A nanobody against a PAAR domain-containing protein from Aquitalea

The nanobody covers a largely nonpolar surface of its target, a PAAR domain-containing protein from Aquitalea. Strands contribute valine, leucine and methionine side chains, while neighbouring loops offer an aspartate, exposed backbone and a stretch rich in cysteine and proline. All structures here are modelled, and every effect on binding comes from a calculation on the interface rather than from an experiment.

Target sequence: MSRYAIRQHDSLTGGGEVLDVIPDGPVVEGIGLSFVGGKAKCFRCGQVGTIVADGPRGSVGGLNGYTVALNNDLVMCHCPVPPRLLHSSTAWQVD

Starting nanobody: EVQLVESGGGLVQPGGSLRLSCAASGYTFSSNFMGWYRQAPGKGREFVAAILNDGGTHYADSVKGRFTISRDNSKNTVYLQMNSLRAEDTAVYYCAALNLAVFIFDYWGQGTQVTVSS

This is the structural model for those sequences.
């Protein structure tokens, strides 16, 4: 199944914003990629959560020790049902 | 090395309850996220519930209000109380632990079968 890289400012299910970028990492269409273990703000509960990988992911090379966040990764905020990340660009596909 | 062993699966009628247990070894509990996933025949493995190191809990929308995840740190055990079971809850249930170095659920048990049938 194809997965897409998450960039800073990408949204969450229910509303939200990805906050962190990989330091000195790749830029896709002018916006830096985010990573698993990074932070995202959930607009439903108002809290900052942690991005946790979920589902199959292809090989993504080491990016200074960071793993690229992908669409449908979880955000462990304070919501009882964790939101998932939504991509806005299809320019970086991981399979 | 982390080892996870599930127990408590079985056959139950619709509307019934089961309690799953997952015993962990390898001392991962103090700062680890624990969770439950399930896999129905012909489907991918799907997220069910998680309990974080601060005690916060998360559930898939399909189980919220019916399932409760909990943990007993003194026993290195995580539980899944499953109430109001439905046929669509039939699956192999896997306990999972987060690898804190990479924030990926890398550690999995062998699974325990839950069957909800008349």
């Amino acid at each position: 199944m194809s997965r897409y890289a998450i960039r800073q400012h990408d949204s969450l299910t229910g509303g939200g914003e990805v906050l962190d970028v990989i330091p000195d990492g790749p830029v896709v269409e002018g916006i830096g990629l985010s990573f698993v273990g990074g932070k995202a703000k959930c607009f439903r509960c108002g809290q900052v959560g942690t991005i946790v990988a979920d589902g199959p992911r292809g090989s993504v090379g080491g990016l200074n020790g960071y793993t690229v966040a992908l669409n449908n990764d979880l955000v462990m905020c304070h919501c009882p049902v964790p939101p998932r990340l939504l991509h806005s660009s299809t320019a970086w596909q991981v399979d | 090395e982390v080892q996870l062993v599930e127990s408590g699966g079985g056959l139950v009628q619709p509307g019934g309850s089961l309690r799953l247990s997952c015993a962990a070894s390898g001392y991962t509990f103090s700062s680890n996220f624990m969770g439950w996933y399930r896999q129905a025949p012909g489907k991918g493995r799907e997220f069910v519930a998680a309990i974080l190191n601060d005690g916060g809990t998360h559930y898939a929308d399909s189980v919220k209000g019916r399932f409760t995840i909990s943990r007993d740190n003194s026993k290195n055990t995580v539980y899944l109380q499953m109430n109001s079971l439905r046929a669509e809850d039939t699956a192999v249930y896997y306990c999972a632990a987060l690898n804190l170095a990479v924030f990926i659920f890398d550690y999995w048990g062998q699974g325990t079968q839950v069957t909800v049938s008349s």

Numbering runs sequentially along each chain and follows no antibody scheme. Mutations are always in the binder.

At the start, the binder's CDR3 loop lays Phe103, Ile104 and Phe105 over the region around target Val52 and Ala53. In CDR2, His58 and Tyr59 meet the target stretch from Met76 to Pro82. The framework takes part too: Tyr37 hydrogen-bonds to target Asp54, and Phe47 rests on target Leu74, Met76 and Pro82.

Round 1 puts tryptophan in place of Phe103, which is predicted to stabilize the complex. Both residues lie against target Val36, Gly37 and Thr50 and share a backbone hydrogen bond with target Ala53, but the larger indole ring also reaches target Val52. That extra nonpolar coverage probably outweighs contacts lost by binder Leu52, His58 and Asp61. This becomes the best design so far.

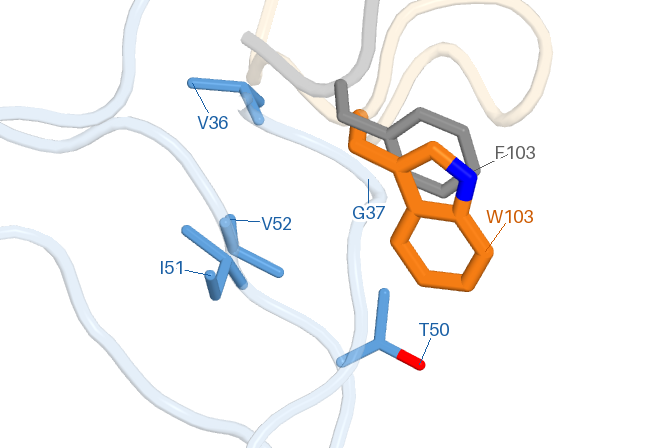
Tryptophan (orange) in place of Phe103 (gray), with target Val36, Gly37, Thr50 and Val52 in blue. Here and below, any dashes link polar atoms that lie close in one sampled model; the text counts only contacts that most of the models share.

Round 2, with leucine in place of Ile104, is predicted to destabilize the complex greatly. Isoleucine only grazes target Val36 and Ala53, yet its isomer leaves the binder without a reliable placement. Such light contacts do not explain the loss, and isoleucine stays.

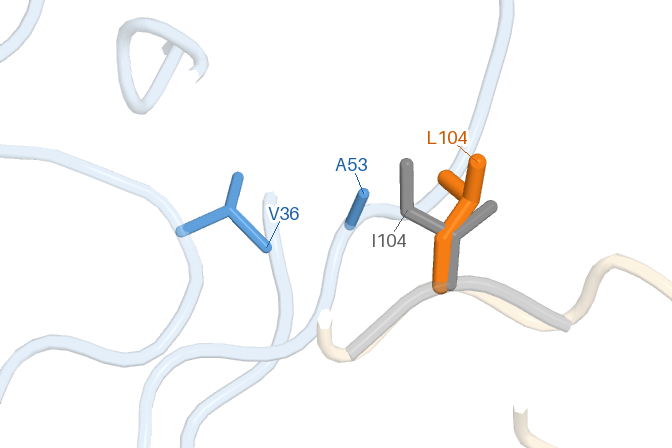
Leucine in place of Ile104, beside target Val36 and Ala53.

Round 3 tries glutamate in place of Leu98, and strong destabilization is predicted. Leucine brushes target Val52, whereas the variant has no dependable bound model and is dropped. Bringing a charge to the edge of a nonpolar patch may be costly.

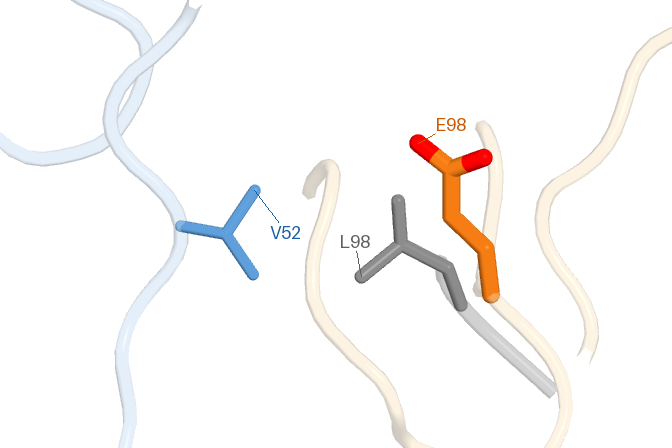
Glutamate in place of Leu98, overlaid on the earlier pose near target Val52.

Round 4 combines phenylalanine in place of Trp103 with histidine in place of Phe105, and is predicted to destabilize the complex severely. Both outgoing rings cover target Val52, and the variant cannot be placed with confidence. Since Phe103 forms an interface in the starting design, suspicion falls on the more polar histidine. Neither mutation is kept.

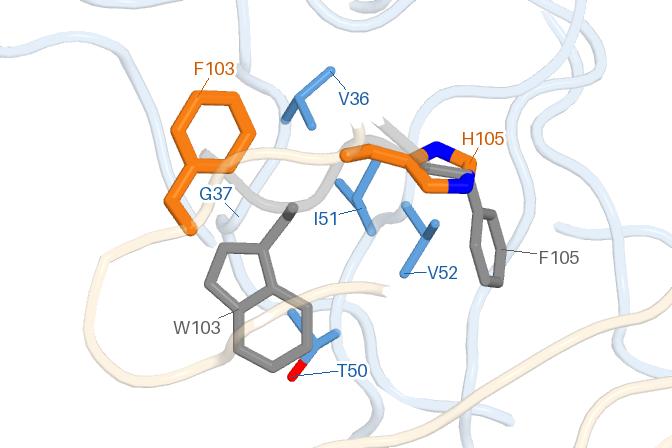
Phenylalanine in place of Trp103 and histidine in place of Phe105, overlaid on the earlier pose near target Val36, Thr50 and Val52.

Round 5 puts leucine in place of both His58 and Ile104, for a large predicted loss of stability. Histidine sits against target Met76 and Pro82 and hydrogen-bonds to the backbone of target Cys77 and Cys79, which a leucine side chain cannot do. No trustworthy pose emerges and the pair is discarded, though Leu104 alone could account for that.

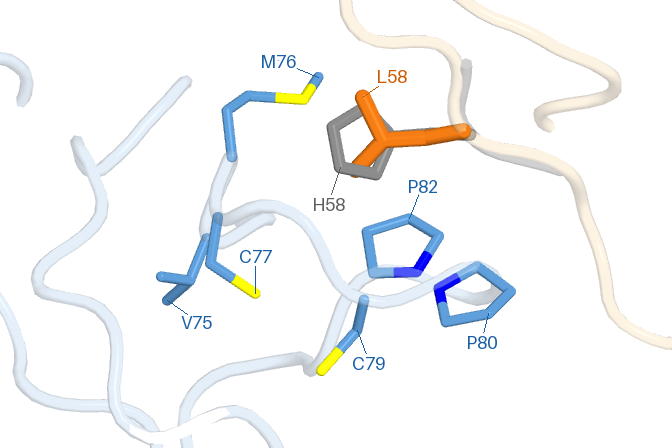
Leucine in place of His58, among target Met76, Cys77, Cys79 and Pro82.

Round 6 brings tyrosine in place of His58, phenylalanine in place of Tyr59 and glutamine in place of Ile104. Predicted stability is essentially unchanged. Tyr58 retains contact with target Met76 and Pro82 and the hydrogen bond to Cys77; it loses the bond to Cys79 but leans on both cysteines. Phe59 preserves a backbone hydrogen bond with target Pro80, and Gln104 settles against target Ala53. The exchanges seem to balance, and the round 1 design remains the best so far.

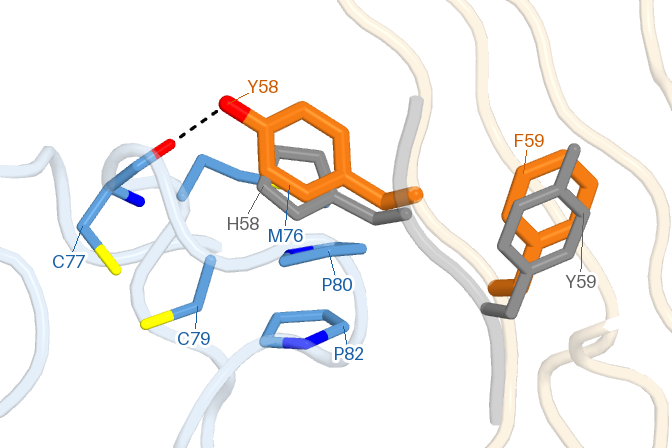
Tyrosine in place of His58 and phenylalanine in place of Tyr59, with target Met76, Cys77, Cys79, Pro80 and Pro82.

Round 7 has alanine in place of Thr57, asparagine in place of His58 and serine in place of Trp103, a set predicted to destabilize the complex sharply. Thr57 only skims target Cys79 and Pro80, so losing the rings at 58 and 103 is the likelier reason the binder's position becomes uncertain. The set is dropped.

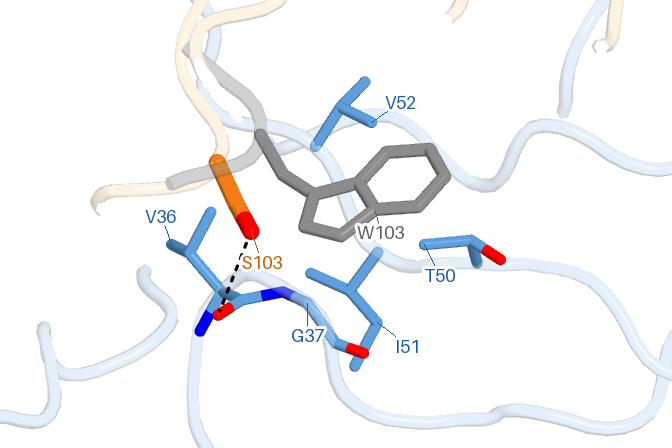
Serine in place of Trp103, facing target Val36, Gly37, Thr50 and Val52.

Round 8 introduces lysine in place of Thr57, phenylalanine in place of Ile104 and tyrosine in place of Phe105. The complex is predicted to be far less stable, and none is retained. Added bulk near target Ala53 or a hydroxyl near target Val52 may fit poorly, but there is no secure pose to inspect.

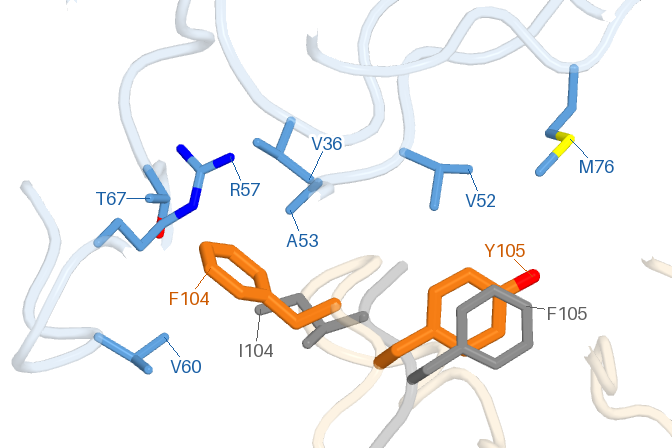
Phenylalanine in place of Ile104 and tyrosine in place of Phe105, with target residues including Val36, Val52, Ala53 and Met76.

Round 9 tests lysine in place of Tyr59, glutamine in place of Leu98 and tyrosine in place of Phe105, and is predicted to destabilize the complex heavily. The mutations at 98 and 105 both add polarity beside target Val52, a possible cause. The variant lacks a convincing bound arrangement and is set aside.

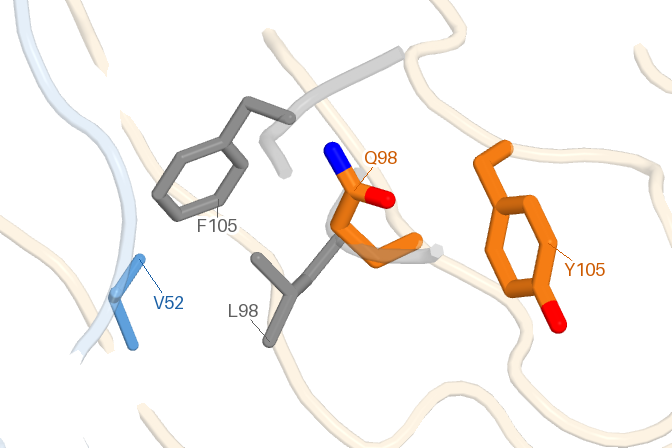
Tyrosine in place of Phe105 and glutamine in place of Leu98, overlaid on the earlier pose near target Val52.

Round 10 pairs isoleucine in place of Ala50 with valine in place of Leu98, and major destabilization is predicted. The original residues lightly touch target Met76 and Val52, respectively. Isoleucine may crowd its site or valine may fall short, but the modelled placement is too uncertain to tell. Both are dropped.

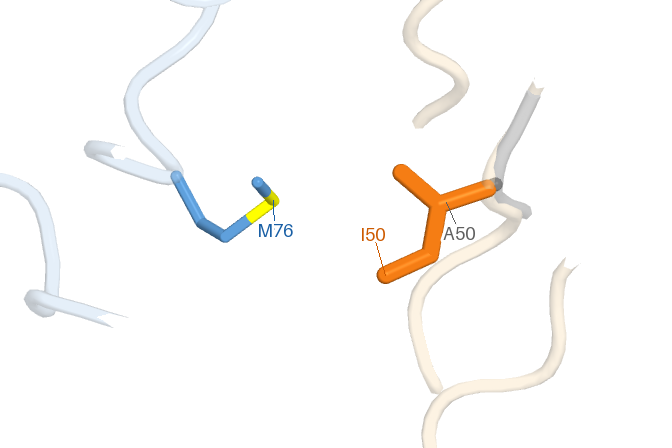
Isoleucine in place of binder Ala50, next to target Met76.

Round 11, with isoleucine in place of His58, is predicted to destabilize the complex greatly. This mutation alone removes any reliable pose, so histidine stays. Isoleucine has neither a flat ring to lay against target Met76 and Pro82 nor a polar group for the backbone of target Cys77, suggesting that nonpolar bulk is not enough here.

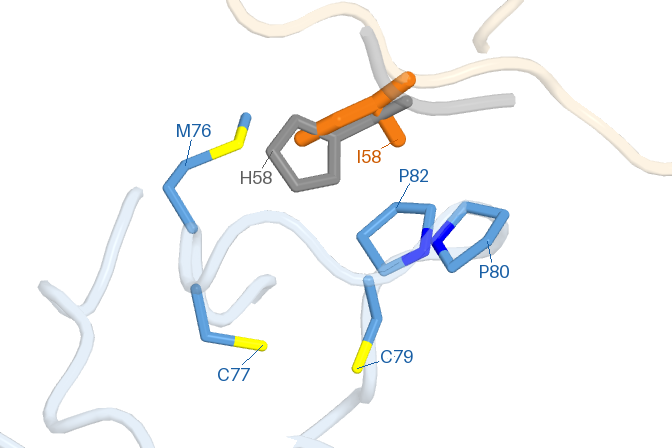
Isoleucine in place of His58, among target Met76, Cys77, Cys79 and Pro82.

Round 12 uses isoleucine in place of Thr57, phenylalanine in place of Leu98 and tryptophan in place of Phe105. Predicted stability falls steeply, and the set is discarded. Enlarging both 98 and 105 may overfill the space around target Val52, although no dependable model shows it.

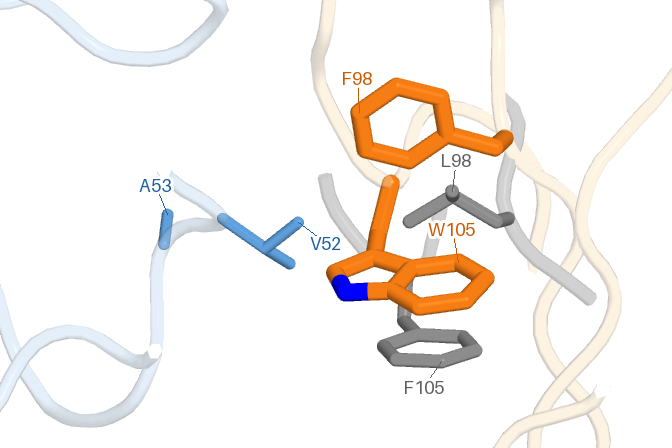
Tryptophan in place of Phe105 and phenylalanine in place of Leu98, with target Val52 and Ala53.

Round 13 puts serine in place of Phe105 and is predicted to destabilize the complex strongly. A small polar side chain presumably cannot cover target Val52 as the phenyl ring does, and the binder no longer finds a clear position. Phenylalanine stays.

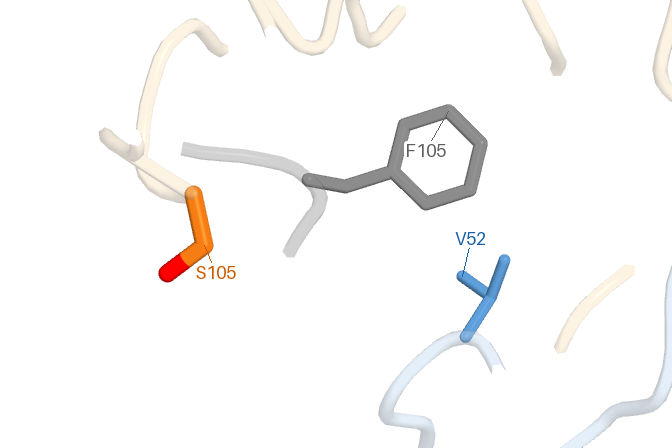
Serine in place of Phe105, overlaid on the earlier pose near target Val52.

Round 14 carries asparagine in place of Tyr59, glutamine in place of Leu98 and methionine in place of Ile104, with severe destabilization predicted. The old residues offer a backbone bond to target Pro80 and glancing contacts with target Val36, Val52 and Ala53. These do little to explain why the pose becomes unreliable, and the mutations are left behind.

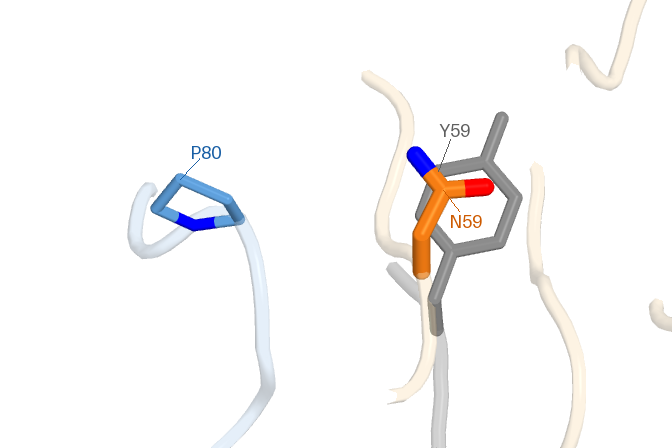
Asparagine in place of Tyr59, beside target Pro80.

Round 15 combines isoleucine in place of Phe33 with phenylalanine in place of Tyr59, and is predicted to stabilize the complex. Phe33, in CDR1, touches the target in the starting design but has no persistent contact after round 1, and isoleucine makes none either. Position 59 keeps its backbone bond to target Pro80, while binder Phe105 now reaches target Met76. A subtle repacking may be responsible, though neither mutation can take sole credit. Both join Trp103 in the best design so far.

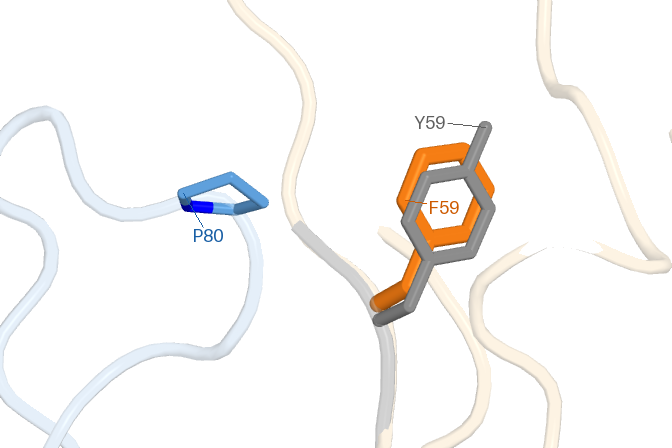
Phenylalanine in place of Tyr59, beside target Pro80.

Round 16 tries asparagine in place of His58, alanine in place of Trp103 and threonine in place of Ile104. The prediction is a far less stable complex, with no credible pose. Smaller side chains probably give up packing on target Met76, Val36 and Ala53, respectively, and none is kept.

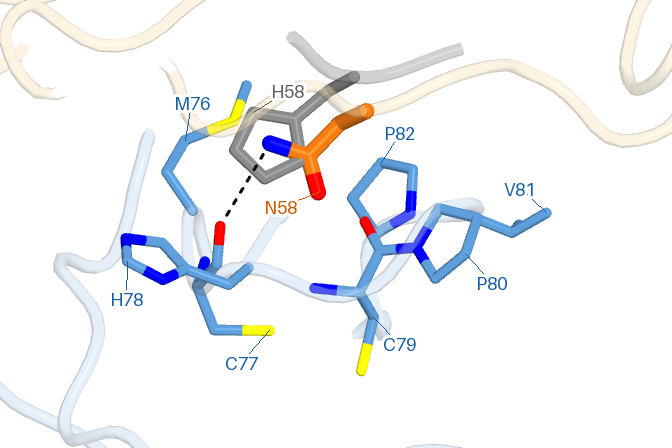
Asparagine in place of His58, along the target stretch from Met76 to Pro82.

Round 17 brings isoleucine in place of Gly56, aspartate in place of Asn99 and serine in place of Leu100, together predicted to stabilize the complex. Glycine makes no lasting contact, whereas Ile56 rests against target His78. Positions 99 and 100 have no regular target partner before or after. The new packing is a plausible cause, but indirect effects on CDR3 cannot be excluded. All three enter the best design so far.

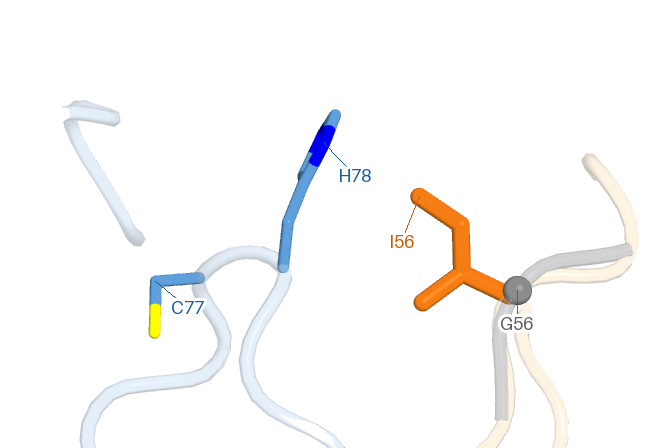
Isoleucine in place of Gly56, with target Cys77 and His78.

Round 18 pairs isoleucine in place of Val102 with glycine in place of Trp103, and is predicted to destabilize the complex greatly. Val102 merely brushes target Val36, so removing the indole and loosening the backbone at 103 more probably accounts for the unresolved placement. The pair is dropped.

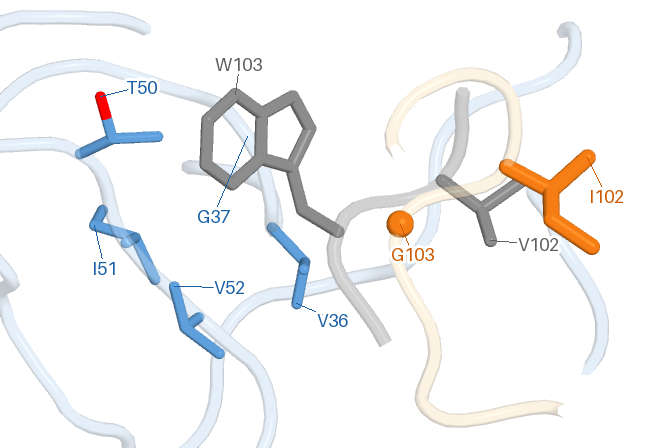
Glycine in place of Trp103 and isoleucine in place of Val102, overlaid on the earlier pose near target Val36, Gly37, Thr50 and Val52.

Round 19 puts serine in place of Trp103, and a large destabilization is predicted. Serine could in principle keep the backbone bond to target Ala53, yet no reliable pose survives. The ring's coverage of target Val36, Gly37, Thr50 and Val52 therefore appears central, and tryptophan stays.

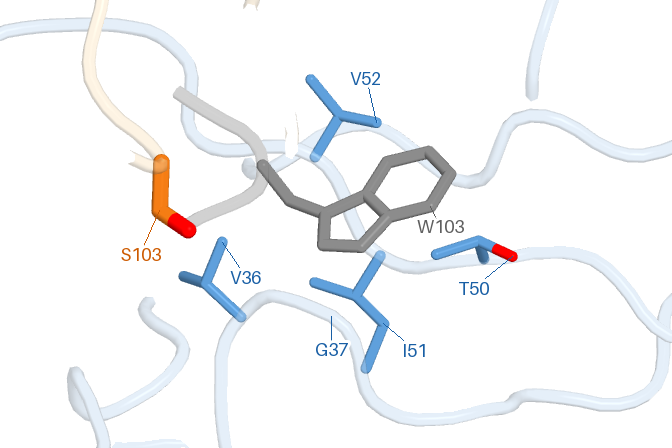
Serine in place of Trp103, overlaid on the earlier pose near target Val36, Gly37, Thr50 and Val52.

The best design overall comes from round 17 and carries Ile33, Ile56, Phe59, Asp99, Ser100 and Trp103. Its interface is modelled with confidence, and its complex is predicted to be far more stable than the starting one.

Final nanobody: EVQLVESGGGLVQPGGSLRLSCAASGYTFSSNIMGWYRQAPGKGREFVAAILNDGITHFADSVKGRFTISRDNSKNTVYLQMNSLRAEDTAVYYCAALDSAVWIFDYWGQGTQVTVSS

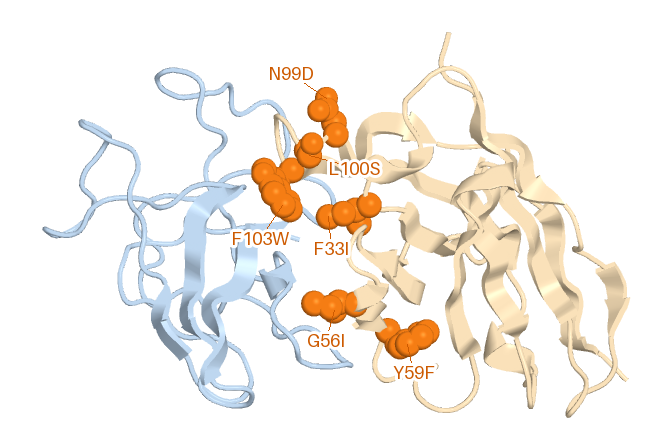
The whole final complex, with the target pale blue, the binder pale orange and the side chains that differ from the start as orange spheres.

For this target, the predictions favor aromatic cover of the nonpolar patch: tryptophan at binder position 103 over target Val36, Gly37, Thr50 and Val52, and phenylalanine at 105 over target Val52 and Met76. At binder position 58 they favor a ring that can hydrogen-bond to the target's loop backbone, either histidine or, in the one combination tried, tyrosine. Backbone bonds from binder positions 59 and 103, along with framework Tyr37 and Phe47, support this core. Ile56 and Phe59 are favored in the company of their accompanying mutations.

The predictions argue against small residues at 103, serine at 105, an aliphatic side chain at 58, leucine at 104 and glutamate at 98. Every variant that replaces binder Leu98 or Phe105 is predicted to be much less stable, so both are best left alone, even though Leu98 hardly meets the target.